Study questions on a minibinder for a replication factor A domain

The target is the replication factor A C-terminal domain-containing protein from Dioscorea zingiberensis, and the binder is a 66-residue minibinder.

Target sequence: MAALKQPWTTLCTIMAADTSNLTYRVCSLCDRTLPDSPSDSPCPSCIHRTSSPGSHRRFRLLLSIATTDRALIVVCFDRAARVLFGCSADEFLQLDPSSALKVGQMMVGEICRITLKPPTNGNAQHLRVVSIEPLRSEFLPVITRLRTISETGTS

Starting binder, the first working design: MSFYEFTEEEQEEAKALAEELAKLSPDEQKKIIRFYLNKDPESARIIQLAIRFLLKRLAEKEKEER

Predicted starting complex, target first:
Amino acid sequence: MAALKQPWTTLCTIMAADTSNLTYRVCSLCDRTLPDSPSDSPCPSCIHRTSSPGSHRRFRLLLSIATTDRALIVVCFDRAARVLFGCSADEFLQLDPSSALKVGQMMVGEICRITLKPPTNGNAQHLRVVSIEPLRSEFLPVITRLRTISETGTS
Amino acid sequence: MSFYEFTEEEQEEAKALAEELAKLSPDEQKKIIRFYLNKDPESARIIQLAIRFLLKRLAEKEKEER
Repeated sequence: MAALKQPWTTLCTIMAADTSNLTYRVCSLCDRTLPDSPSDSPCPSCIHRTSSPGSHRRFRLLLSIATTDRALIVVCFDRAARVLFGCSADEFLQLDPSSALKVGQMMVGEICRITLKPPTNGNAQHLRVVSIEPLRSEFLPVITRLRTISETGTS
Repeated sequence: MSFYEFTEEEQEEAKALAEELAKLSPDEQKKIIRFYLNKDPESARIIQLAIRFLLKRLAEKEKEER
């Protein structure tokens, strides 16, 4: 019997990456999603504790992919996106945020093994990436590519 | 992609492109894929179909290797 919630694995090529909403803020204690603004607003679930927890950022990356038989739009949350970026969302934001457009293009053409599942939340629109594995040994994570461009002074 | 979305000429062009891509290094493959995707809509159609053929070959090889 086919299960809508079971993950499945396939080969894909990244056709596009949408970085327009690449990160979001979460509570460092309970992981609850927090509003981006104000950036120092406290976690409502933790506001009454003896110490105020901080927040940090996580990745939310949209990918357009081609598989053997179709094109899909999928969402990479933090763990999957870190494979492609080679760093945390906070580390990425400490670099040059104006590089966001170039970052998306760096991923285009990568051939990956990708594991997908349907979203567990009925309001979510996109299949969720459980894992993504670039298949080519020449793959370089985004952070490595950005550091190379910075060192040479050229794009 | 639907069976009737591509002409026989487009299919033959995509198969030929996939054969050429399979011979190239990963960096060269990526450059060509990016070039076709960004050139015009007809080139983007051809490269998308070529990628489909290339991925099918890789998937078949993986099934054989277990």

The structures here, like the changes in binding, are what a computational model predicts; none of them has been observed in an experiment.

If R52->H were the only difference from the working design, would binding remain the same? Prediction: No, it would increase, and by a large margin, so H52 is carried forward. Position 52 is on the binder's helix 3, facing the target loop T67-R70. R52 rests against the target's T68 and D69. H52 touches both, reaches A66 and R70 as well, and its side chain hydrogen-bonds to the backbone of T67. The more compact, still polar side chain probably fits this loop more closely than the long arginine does.

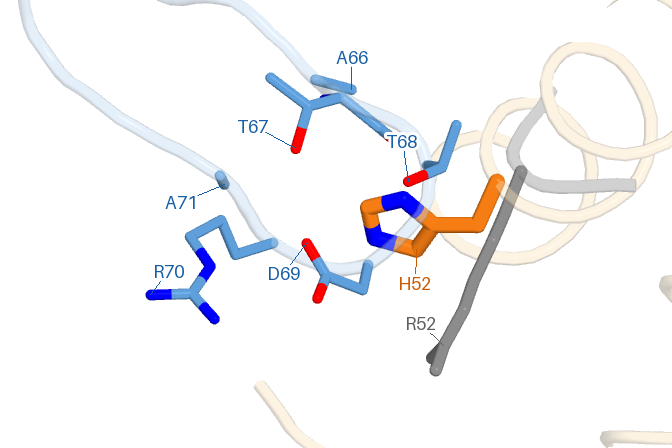
R52->H in close-up, with the old side chain in gray, the new one in orange and the target's A66, T67, T68, D69, R70 and A71 in blue. The close-ups each come from a single predicted structure, whose polar contacts are dashed; some don't hold up in repeat predictions, and the text doesn't count them.

In terms of binding, is the K56->R variant an improvement or a regression over the working design? Prediction: An improvement, a plain one, and R56 is carried forward. Residue 56 sits one helical turn beyond H52, near the same loop. K56 only lies against the target's T68, while R56 keeps that contact and adds a side-chain hydrogen bond to the T68 backbone. Arginine's larger polar group offers more ways to form such a bond, which may explain the gain. Elsewhere, the binder's F3 now touches D69, and its D27 no longer sits near the like-charged E138, so the credit may be shared.

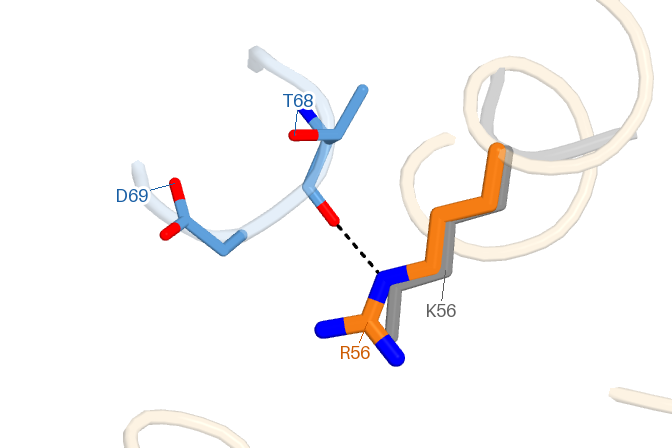
K56->R in close-up, with the target's T68 and D69.

Does H52->M improve binding to the target? Prediction: No, it's roughly neutral, and H52 stays. M52 still covers the target's T68, D69 and R70, but it loses A66 and the hydrogen bond to the T67 backbone. In the same model, the backbones of the binder's M1 and F3 hydrogen-bond to those of A71 and D69, and I51 reaches M15. These gains may offset the loss, and a flexible, medium-sized side chain appears acceptable here.

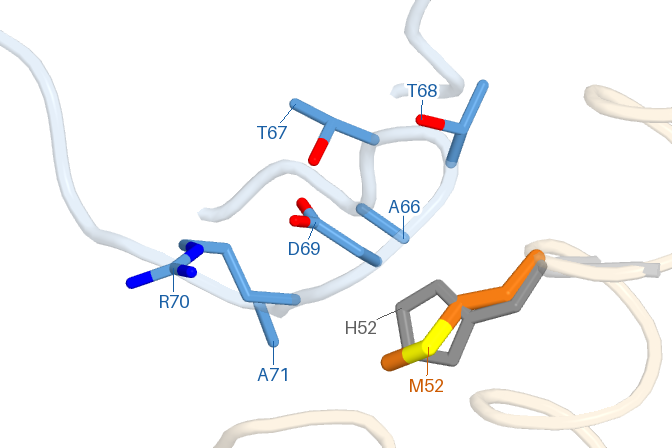
H52->M in close-up, with the target's A66, T67, T68, D69, R70 and A71.

Is binding impaired by F3->M? Prediction: No, it's preserved at about the same level, and the working design keeps F3. This residue lies in the loop near the binder's start. F3 touches the target's D69, whereas M3 makes no lasting contact with the target. The aromatic ring's single contact, with a charged residue, probably contributes little.

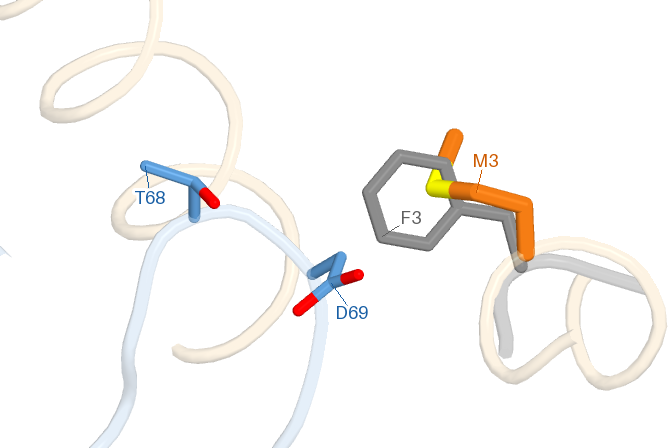
F3->M in close-up, with the target's T68 and D69.

Claim: the L55->T variant and the working design bind the target about equally. True or false? Prediction: False; the variant binds far worse, so L55 stays. On helix 3, L55 nestles among the target's L11, C12, T67 and T68, where a strand meets the loop. With T55 the model no longer places the binder reliably, so no new contacts can be read. Threonine is smaller and more polar, and probably fills this largely greasy site poorly.

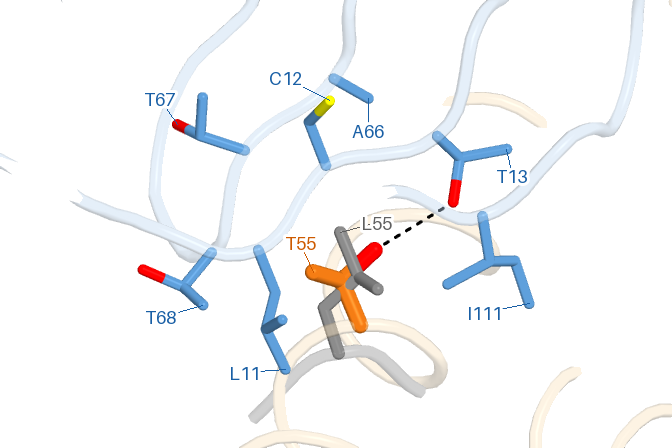
L55->T in close-up, with the target's L11, C12, T13, A66, T67, T68 and I111.

If P26->Y were the only difference from the working design, would binding remain the same? Prediction: No, it would increase, plainly though not dramatically, and Y26 is carried forward. Position 26 opens the binder's helix 2, beside the target loop that holds R136 and E138. P26 touches only R136. Y26 covers E110, R136, E138 and F139, and hydrogen-bonds to E110 and R145. A large aromatic ring with a hydroxyl can both pack and hydrogen-bond, which likely suits this mixed surface. Nearby, R34 gives up its hydrogen bonds to the backbones of M106 and V108, while K30 gains one to M106.

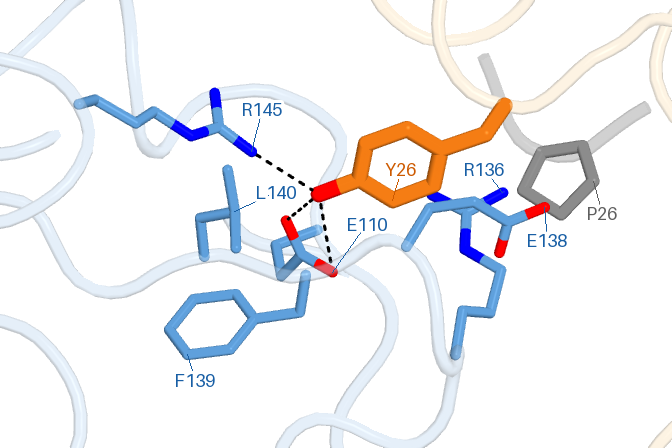
P26->Y in close-up, with the target's E110, R136, E138, F139, L140 and R145.

In terms of binding, is the H52->W variant an improvement or a regression over the working design? Prediction: A regression, and a large one, so H52 stays. W52 keeps only D69 and R70 of the target residues that H52 touches, and the hydrogen bond to the T67 backbone is gone. The binder's neighboring I51 also loses A66. Tryptophan is probably too bulky for this spot, where histidine and methionine are both accepted.

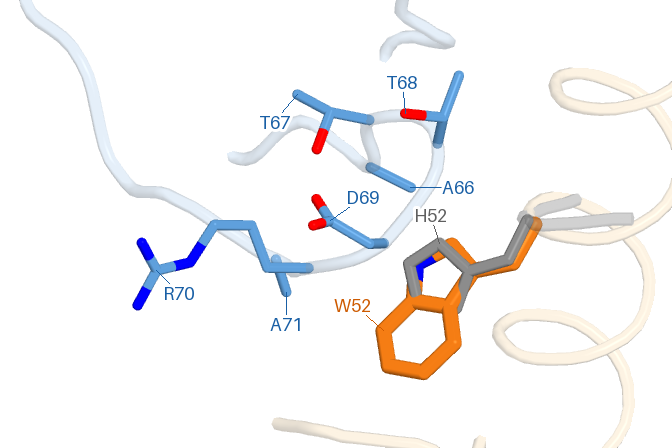
H52->W in close-up, with the target's A66, T67, T68, D69, R70 and A71.

Does I33->P improve binding to the target? Prediction: No, it makes binding far worse, and I33 stays. I33 is in the middle of helix 2, against the target's G109. With P33 the whole binder shifts: residue 33 now meets T13, and Y26 loses E110 and R136. Proline disrupts helices when placed within them, which probably accounts for much of the damage.

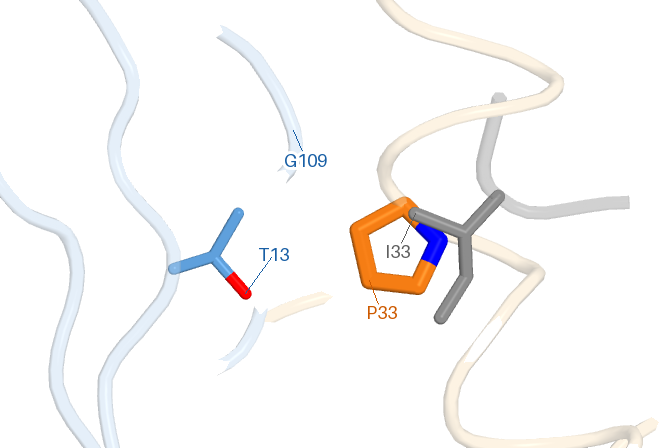
I33->P in close-up, the old binder laid onto the new pose, with the target's T13 and G109.

Is binding impaired by L58->V? Prediction: No, it's preserved at about the same level, and L58 stays in the working design. On helix 3, L58 rests on the target's L11, and V58 does the same. The binder's L55 also picks up I111. Valine is a little smaller but just as greasy, so it probably serves equally well beside a leucine.

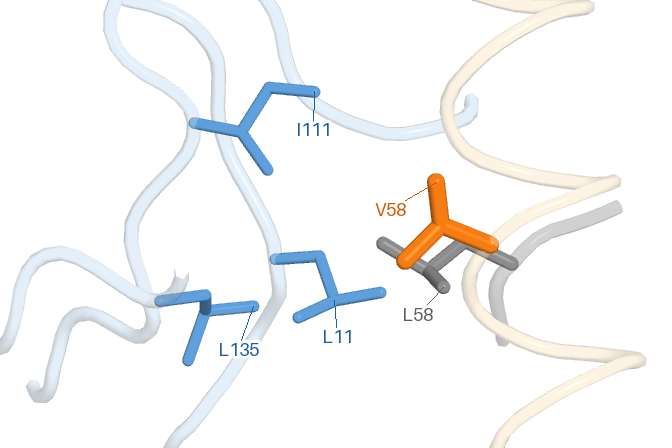
L58->V in close-up, with the target's L11, I111 and L135.

Claim: the E62->D variant and the working design bind the target about equally. True or false? Prediction: True, about equally, and E62 stays. Near the end of helix 3, E62 forms a salt bridge with the target's R113, and D62 forms one too. The negative charge is the same on a slightly shorter side chain, which likely explains the small effect.

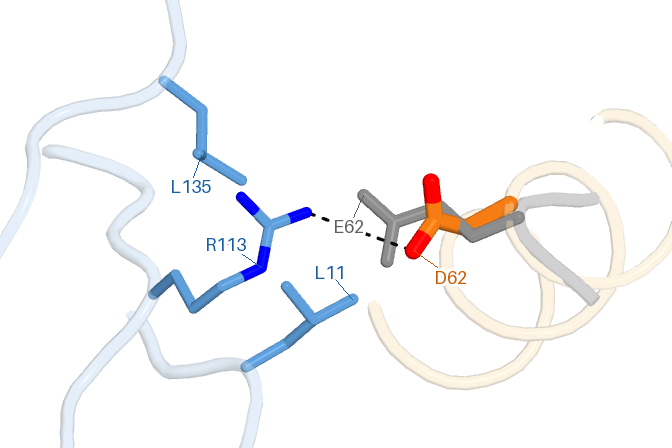
E62->D in close-up, with the target's L11, R113 and L135.

If I51->W were the only difference from the working design, would binding remain the same? Prediction: No, it would decrease sharply, so I51 stays. On helix 3, I51 fits against the target's T13 and A66, both small strand residues. With W51 the model finds no dependable placement for the binder, so there are no new contacts to compare. The likeliest reason is size: a tryptophan probably can't fit where an isoleucine does.

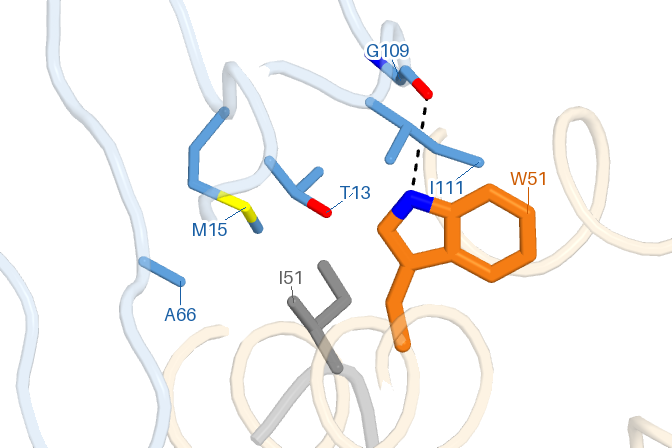
I51->W in close-up, with the target's T13, M15, A66, G109 and I111.

In terms of binding, is the I33->V variant an improvement or a regression over the working design? Prediction: Neither; it performs on par, and I33 stays. V33 touches the target's G109 just as I33 does. Both side chains are greasy and branched, and glycine offers little to grip, so the slight loss of bulk probably matters little.

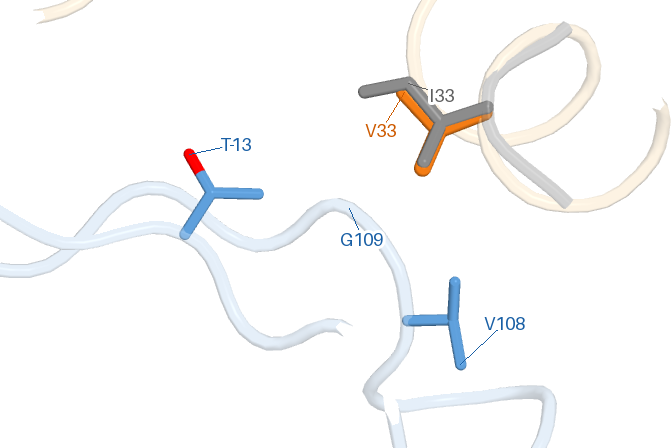
I33->V in close-up, with the target's T13, V108 and G109.

Does E62->K improve binding to the target? Prediction: No, it's roughly neutral, and E62 stays. The salt bridge with the target's R113 is replaced by two positive charges near each other. That would normally be unfavorable, so the contacts don't explain the result. One inference is that this pairing, at the end of the helix, carries little weight.

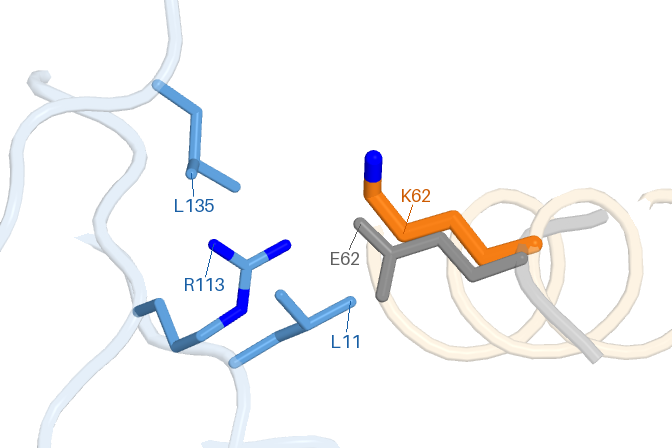
E62->K in close-up, with the target's L11, R113 and L135.

Is binding impaired by Q29->L? Prediction: Yes, impaired, by a plain margin, and Q29 stays. On helix 2, Q29 hydrogen-bonds to the target's R136. L29 can't do that and turns up against I111 instead. Y26 moves as well, losing E110 and E138 while meeting I111 and L135. Losing a polar partner for R136 probably hurts, though the disturbed tyrosine may share the blame.

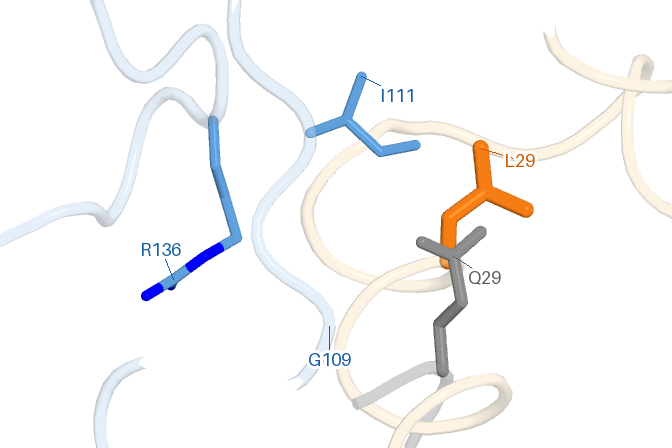
Q29->L in close-up, with the target's G109, I111 and R136.

Claim: the F3->M variant and the working design bind the target about equally. True or false? Prediction: True, about equally, and F3 stays. This substitution appeared in an earlier step, but the working design now carries Y26. Once again F3's contact with the target's D69 disappears and M3 finds no lasting one. The repeat supports the inference that this contact adds little.

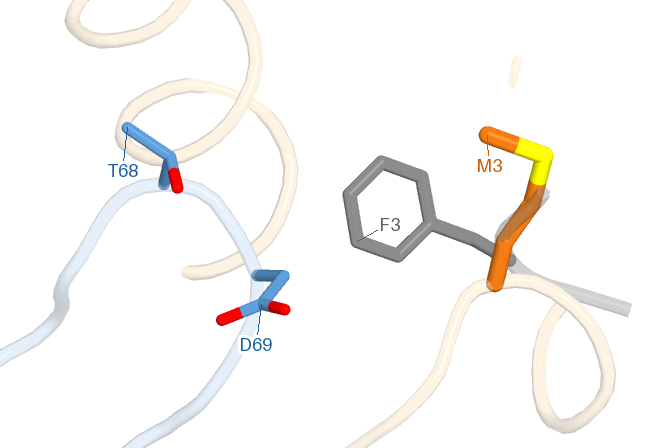
F3->M in close-up on the working design with Y26, with the target's T68 and D69.

If K30->R were the only difference from the working design, would binding remain the same? Prediction: Yes, it would remain about the same, and K30 stays. On helix 2, K30 pairs its charge with the target's E110, lies on G109 and hydrogen-bonds to the M106 backbone. R30 keeps all of this and adds a hydrogen bond to the V108 backbone. Both residues also sit near the like-charged R145. The unchanged positive charge probably matters more than the extra bond.

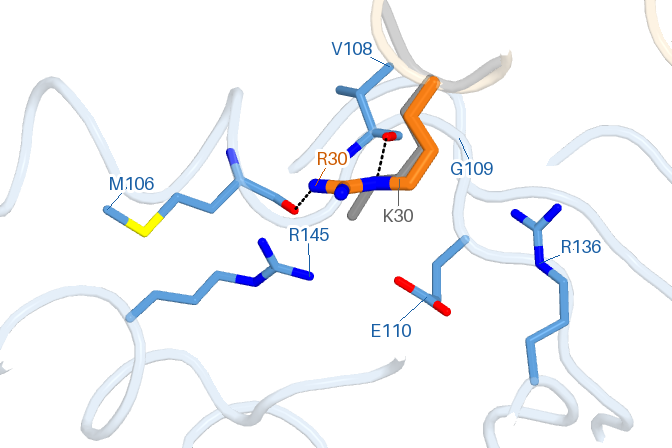
K30->R in close-up, with the target's M106, V108, G109, E110, R136 and R145.

The best design overall is the starting binder with R52->H/K56->R/P26->Y, predicted to bind far better than the start.

Final binder: MSFYEFTEEEQEEAKALAEELAKLSYDEQKKIIRFYLNKDPESARIIQLAIHFLLRRLAEKEKEER

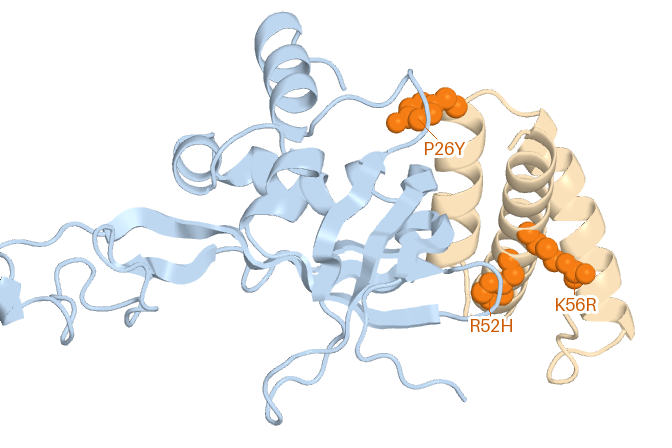
The whole final complex, with the target in pale blue, the binder in pale orange and the side chains that differ from the start as orange spheres.

What does this target want from a binder? The predictions favor two helices with different jobs. On helix 3, L55 and I51 appear to carry the greasy core against L11, C12, T13 and A66: keep 55 greasy, since threonine fails there, and avoid tryptophan at 51. At 52, facing T67-R70, a medium-sized side chain such as histidine or methionine is favored over arginine, and tryptophan is to be avoided. Arginine at 56 is favored over lysine, but its hydrogen bond to T68 is absent from the final model, so the reason stays uncertain.

On helix 2, a tyrosine at 26 suits the mixed patch of E110, R136, E138, F139 and R145, and a polar glutamine at 29 is favored over leucine beside R136. Position 30 accepts either positive residue near E110. Position 33 accepts isoleucine or valine, but not proline. Positions 3, 58 and 62 look tolerant of the substitutions tried, so they are weaker places to seek gains.